The target is a bacterial protein containing a DksA C4-type domain, and the sequence here may be just one domain of it. Its binding site spans a helix rich in acidic residues, with neighbouring strands and loops.

Target sequence: MDPRASTDARRALLDAKLTELALFAKELCPAAAVEASAIQYEDEDGRVEMFPPQGVSDEEEDRIEMALAERAAQIFEKTGLYIVCAVLDPAAR

Starting antibody Fv: VH: QVQLVQSGAEVKKPGASVKVSCKASGYKSPLYMIHWVRQAPGQGLEWMGRIFPEGRRKKYAPRLQDRVTMTRDTSTSTVYMELSSLRSEDTAVYYCASTFGALGYWGQGTTVTVSS VL: DVVMTQSPLSLPVTLGQPASISCKSSQSLVDSGGYKGFNWFQQRPGQSPRRLIYQVSYRSPGVPDRFSGSGSGTDFTLKISRVEAEDVGVYYCLQIGYKEDLFGQGTRLEIK

H: and L: mark the antibody's heavy and light chains, each numbered sequentially, and unprefixed residues belong to the target. All structures and binding effects are computed rather than measured. Each candidate is compared with the baseline, the best design so far.

## Candidate 1

The replacement is H:methionine 33 to tyrosine, at a CDR-H1 position with no steady target contact. This binder is predicted to underperform the baseline. The tyrosine hydrogen-bonds to Glu65 and packs against Met66, so its contacts do not explain the loss.

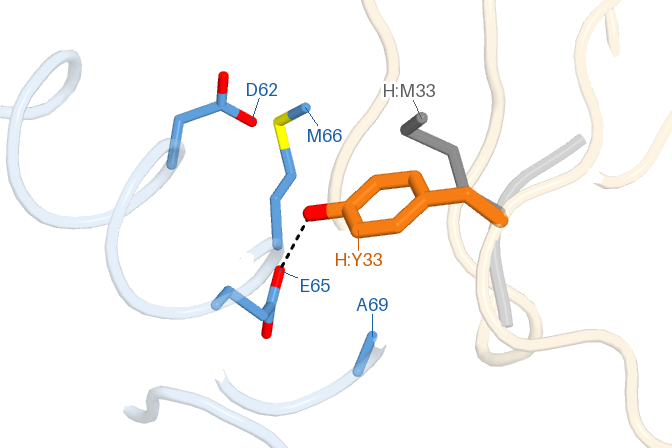
H:methionine 33 to tyrosine near Glu65 and Met66, with the old side chain gray, the new one orange and target residues blue. Each close-up shows one of several predicted models, with close polar atoms joined by dashes; some don't hold up in repeat predictions, and the text doesn't count them.

## Candidate 2

H:glutamate 54 to alanine comes with H:lysine 58 to threonine, both in CDR-H2. The glutamate pairs with Arg47, touches Val84 and lies near Glu44, while the lysine has no steady contact. The prediction is a gain in affinity, and this becomes the baseline. H:Ala54 rests against Ala86, and H:Thr58 makes no lasting contact. Relief of repulsion from Glu44 may outweigh the lost salt bridge, though neither replacement is tested alone.

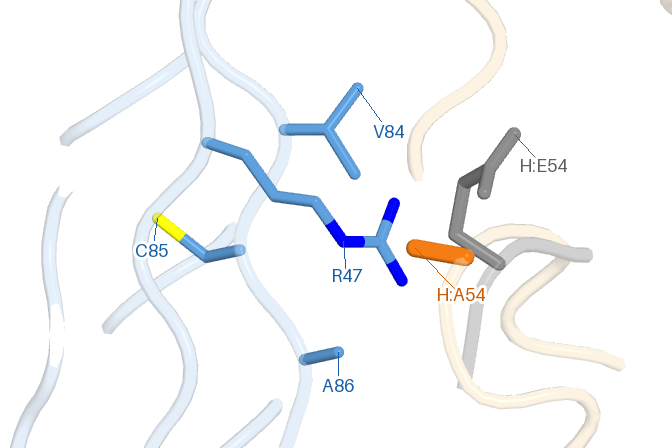
H:glutamate 54 to alanine beside Arg47, Val84 and Ala86.

## Candidate 3

H:lysine 28 to glutamate is paired with H:glycine 101 to alanine in CDR-H3. The lysine contacts Asp43, Asp45 and Phe76, and the glycine's backbone hydrogen-bonds to Glu70. On this prediction, binding would be much weaker. No reliable pose emerges, so the charge reversal cannot be separated from the added methyl group.

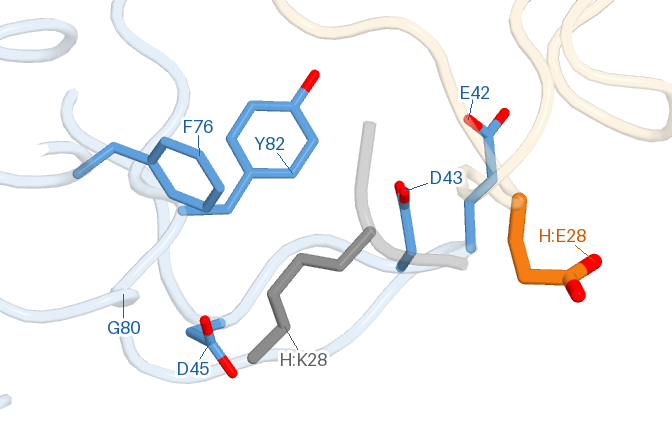
H:lysine 28 to glutamate, overlaid on the earlier pose near Asp43, Asp45 and Phe76.

## Candidate 4

H:proline 30 to alanine replaces a CDR-H1 ring lying against Phe76 and Tyr82. The modelled binder falls far behind the baseline. Alanine holds neither contact, the pose shifts, and H:Lys28 loses Asp45 and Phe76. Proline probably supplies both a packing surface and a rigid backbone that positions its neighbours.

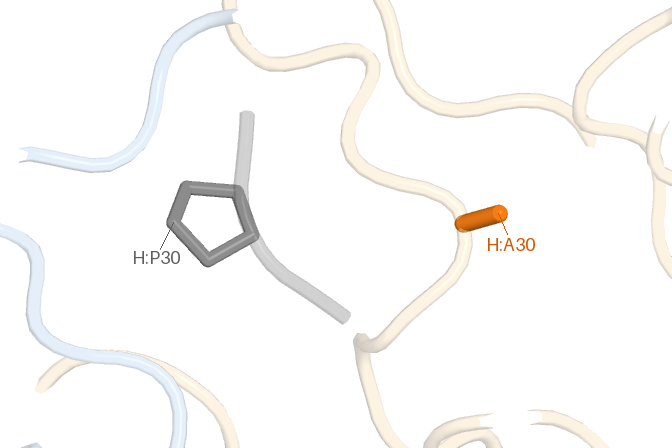
H:proline 30 to alanine, with the old binder overlaid on the new pose and no target residue near enough to draw.

## Candidate 5

H:arginine 50 to tryptophan accompanies H:phenylalanine 52 to proline. In CDR-H2, the arginine forms a salt bridge with Asp62 and the phenylalanine packs against Glu65 and Met66. A large loss in affinity is predicted. The binder finds no dependable pose, plausibly because it gives up both a complementary charge and an aromatic contact.

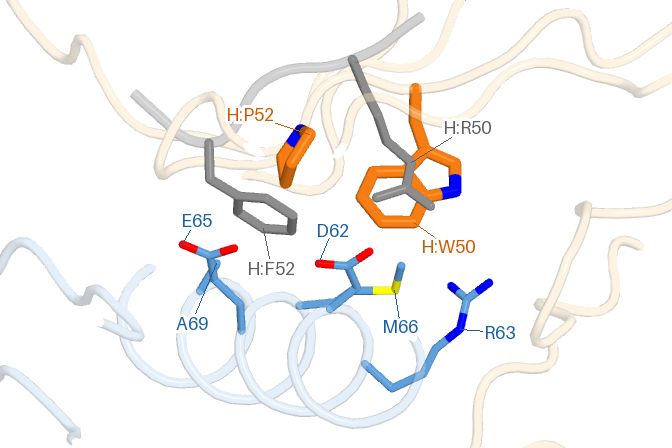
H:arginine 50 to tryptophan and H:phenylalanine 52 to proline near Asp62, Glu65 and Met66.

## Candidate 6

H:glycine 55 to serine alters a CDR-H2 residue that only grazes Glu65, Ala86 and Leu88. Binding is expected to be much stronger, making this the new baseline. Serine hydrogen-bonds to Glu65, and H:Arg57 trades a backbone hydrogen bond with Asp58 for one with Val87. A small hydroxyl likely satisfies the carboxylate without crowding the adjacent strand.

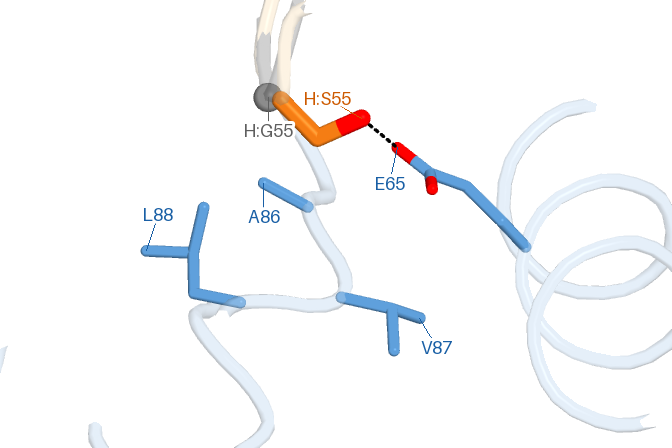
H:glycine 55 to serine among Glu65, Ala86, Val87 and Leu88.

## Candidate 7

H:alanine 102 to arginine joins L:tyrosine 35 to lysine. The CDR-H3 alanine touches Glu77 and bonds to it through its backbone, while the CDR-L1 tyrosine covers Met66 and Glu70. This binder is predicted to trail the baseline badly. Arginine keeps the alanine's contacts without adding a salt bridge, and lysine holds nothing steadily. Lost ring packing is a plausible, but not isolated, cause.

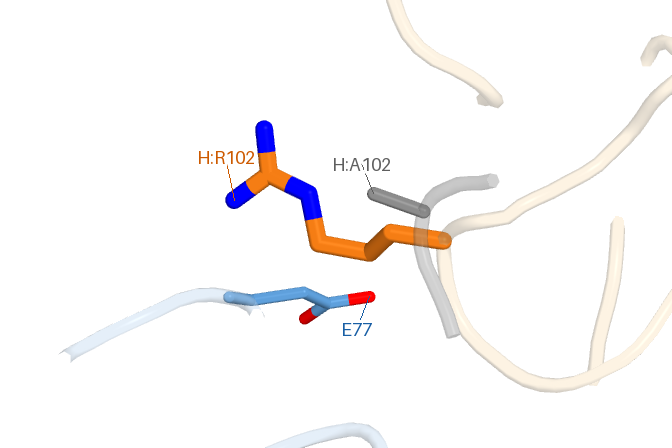
H:alanine 102 to arginine beside Glu77.

## Candidate 8

The replacements are H:serine 29 to tyrosine and H:phenylalanine 52 to arginine. The serine's backbone bonds to Asp43, and the phenylalanine lies against Glu65, Met66 and Ala69. Computed affinity drops sharply. In a different pose, H:Tyr29 reaches Leu88 and Ala92, while H:Arg52 pairs with Asp58, Glu61, Asp62 and Glu65. These salt bridges apparently cannot make up for the original fit.

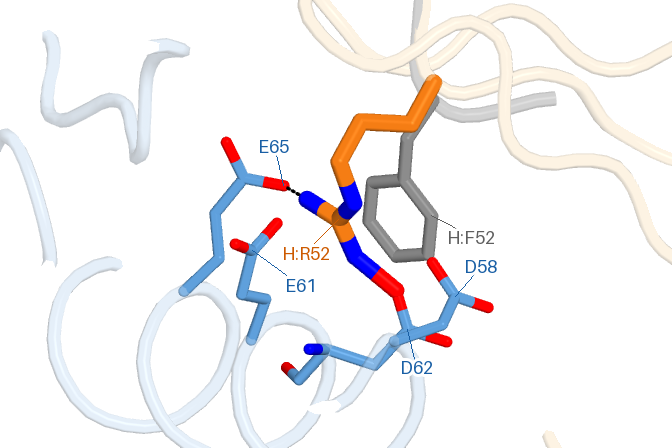
H:phenylalanine 52 to arginine near Asp58, Glu61, Asp62 and Glu65, with the old binder overlaid on the new pose.

## Candidate 9

L:glycine 33 to phenylalanine changes a CDR-L1 residue that brushes Phe24, Leu28 and Ala67. On this prediction, binding would be about the same, and the baseline stays. The ring packs against Leu28, Arg63, Ile64 and Ala67, suggesting room for bulk but little reward for it.

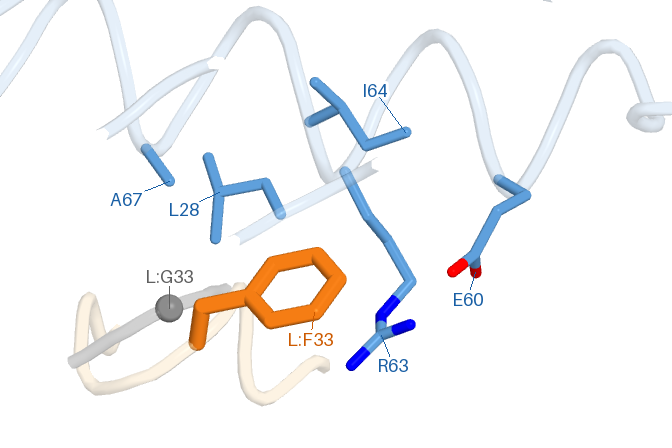
L:glycine 33 to phenylalanine near Leu28, Arg63, Ile64 and Ala67.

## Candidate 10

L:tyrosine 35 to histidine changes the ring over Met66 and Glu70. The modelled binder underperforms the baseline. Histidine only skims Glu70, L:Val30 and L:Ser32 lose Arg63, and L:Ser32 also loses Met66. The larger ring probably helps seat the whole loop.

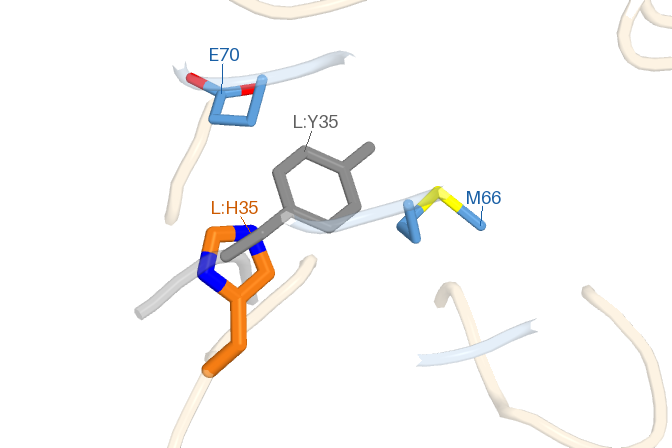
L:tyrosine 35 to histidine beside Met66 and Glu70.

## Candidate 11

H:serine 55 to valine replaces the hydroxyl bonded to Glu65. The prediction is a steep loss in affinity. Valine scarcely reaches Glu65, Ala86 or Leu88, and H:Arg57 stops packing against Glu61 and Asp62. The missing hydrogen bond likely matters, as valine's side chain cannot donate one.

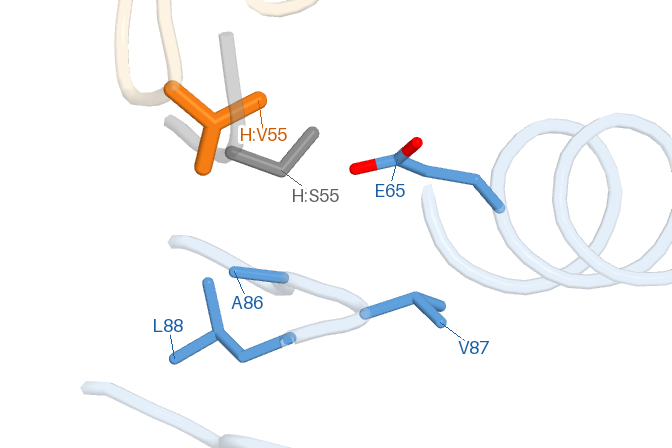
H:serine 55 to valine near Glu65, Ala86 and Leu88.

## Candidate 12

H:tyrosine 32 to lysine comes with L:tyrosine 35 to phenylalanine. H:Tyr32, in CDR-H1, bonds to the Ala72 backbone and packs against Ala72, Ala73 and Tyr82, while L:Tyr35 covers Met66 and Glu70. Binding is expected to be weaker. L:Phe35 preserves both contacts. H:Lys32 bonds to the Ile83 backbone but loses Tyr82, and H:Pro30 leaves Phe76 and Tyr82. That disruption points tentatively to the lysine.

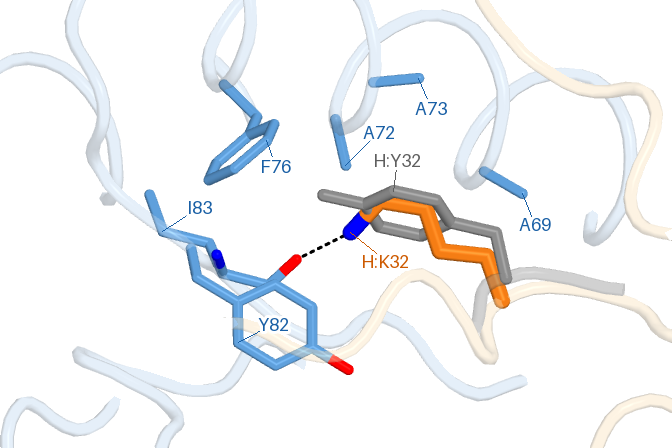
H:tyrosine 32 to lysine near Ala72, Ala73, Tyr82 and Ile83.

## Candidate 13

H:lysine 28 to glutamate now appears alone. The lysine pairs with Asp45, touches Phe76, bonds to the Gly80 backbone and sits near the like-charged Arg10. This binder is predicted to roughly match the baseline, which stays. Glutamate merely grazes Phe76, so the lysine's contacts seem dispensable. This casts suspicion on H:glycine 101 to alanine in candidate 3, although the baseline has since changed.

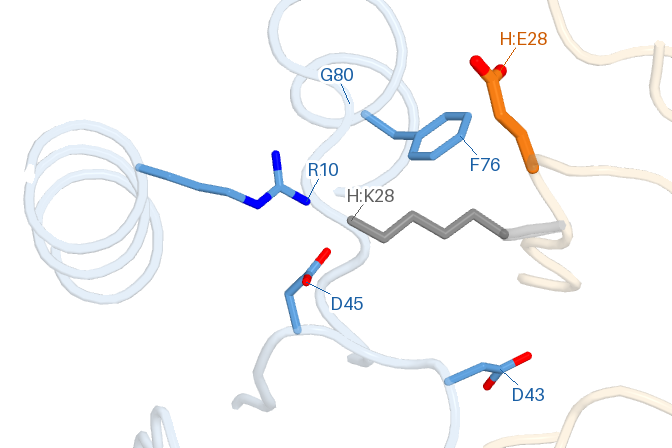
H:lysine 28 to glutamate near Arg10, Asp45, Phe76 and Gly80.

## Candidate 14

H:tyrosine 32 to phenylalanine accompanies H:alanine 54 to leucine. The tyrosine bonds to Ala72 and packs against it, Ala73 and Tyr82, while the alanine lightly touches Arg47 and Val84 through Ala86. Computed affinity falls. H:Phe32 adds Phe76 but loses the hydrogen bond, and H:Leu54 packs against Arg47, Val84 and Ala86. Either the missing hydroxyl or the extra bulk could be responsible.

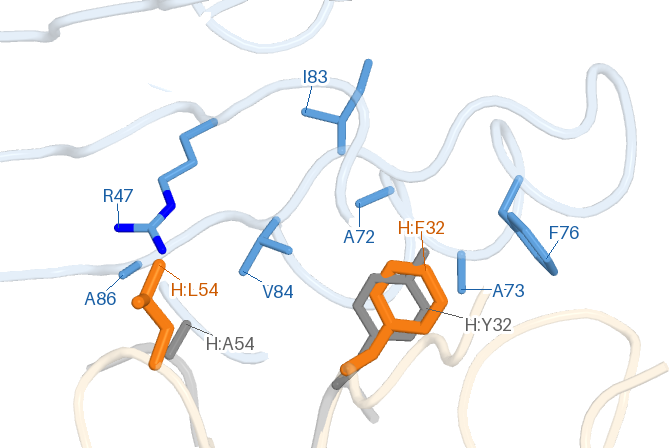
H:tyrosine 32 to phenylalanine and H:alanine 54 to leucine near Arg47, Ala72, Phe76 and Val84.

## Candidate 15

L:tyrosine 35 to leucine puts an aliphatic side chain where the ring meets Met66 and Glu70. On this prediction, binding would be weaker. Leucine keeps only Glu70, and L:Val30 and L:Ser32 lose the same contacts as with histidine. Hydrophobicity alone seems insufficient without a broad ring.

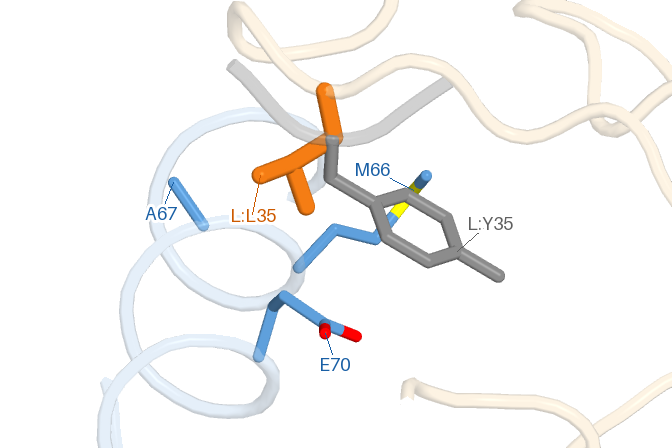
L:tyrosine 35 to leucine near Met66, Ala67 and Glu70.

## Candidate 16

H:serine 55 to isoleucine changes Glu65's hydrogen-bond partner. The modelled binder lags far behind the baseline. Isoleucine packs against Ala86 but cannot bond to Glu65. As with valine, a branched nonpolar group appears a poor substitute for the hydroxyl.

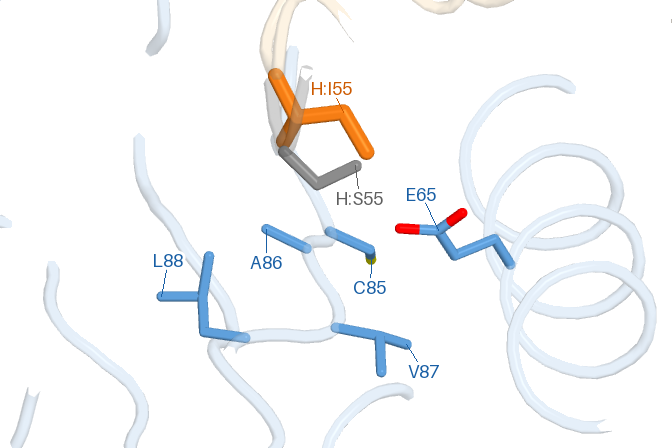
H:serine 55 to isoleucine near Glu65 and Ala86.

## Candidate 17

H:alanine 102 to serine alters the residue holding Glu77 through packing and a backbone hydrogen bond. Predicted affinity is essentially unchanged, so the baseline stays. Serine keeps both contacts and adds another hydrogen bond to Glu77, which may only replace one made with water.

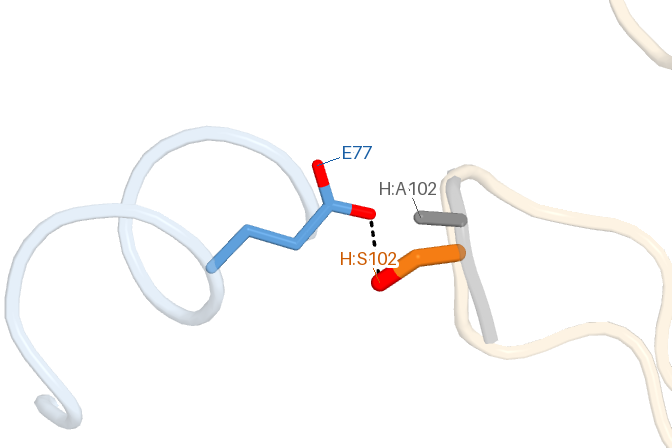
H:alanine 102 to serine beside Glu77.

## What the target favors

The best design is candidate 6, carrying H:glutamate 54 to alanine, H:glycine 55 to serine and H:lysine 58 to threonine. It is predicted to bind far better than the start, with a confidently modelled interface.

Final sequence: VH: QVQLVQSGAEVKKPGASVKVSCKASGYKSPLYMIHWVRQAPGQGLEWMGRIFPASRRTKYAPRLQDRVTMTRDTSTSTVYMELSSLRSEDTAVYYCASTFGALGYWGQGTTVTVSS VL: DVVMTQSPLSLPVTLGQPASISCKSSQSLVDSGGYKGFNWFQQRPGQSPRRLIYQVSYRSPGVPDRFSGSGSGTDFTLKISRVEAEDVGVYYCLQIGYKEDLFGQGTRLEIK

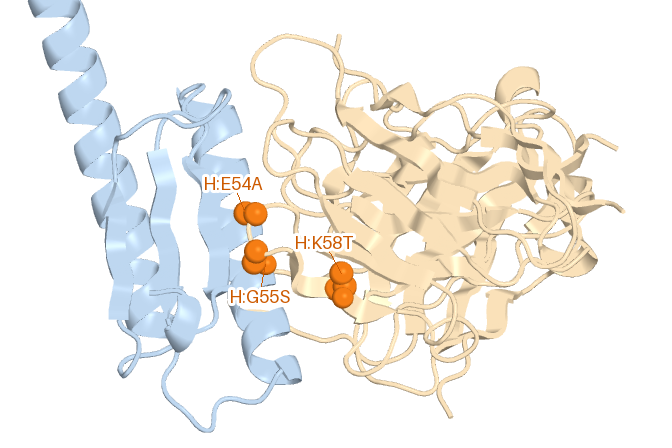
The final complex, with the target pale blue, the binder pale orange and side chains differing from the start as orange spheres.

The predictions most clearly favor a small hydrogen-bond donor facing Glu65, here H:Ser55, and proline at H:30 against Phe76 and Tyr82. Around Met66, they favor a broad aromatic ring at L:35, alongside the retained H:Phe52 and H:Phe100. Positive charges at H:50, H:57 and H:59 meet Glu61, Asp62 and Glu65 in the final model. Paired replacements more tentatively support H:Tyr32, H:Gly101 and a small neutral residue at H:54.

The predictions discourage branched nonpolar residues at H:55, tyrosine at H:33, and trading aromatic packing for charge merely because the target is acidic. H:28, H:102 and L:33 each tolerate a replacement without benefit, and extra contacts alone do not reliably improve predicted binding.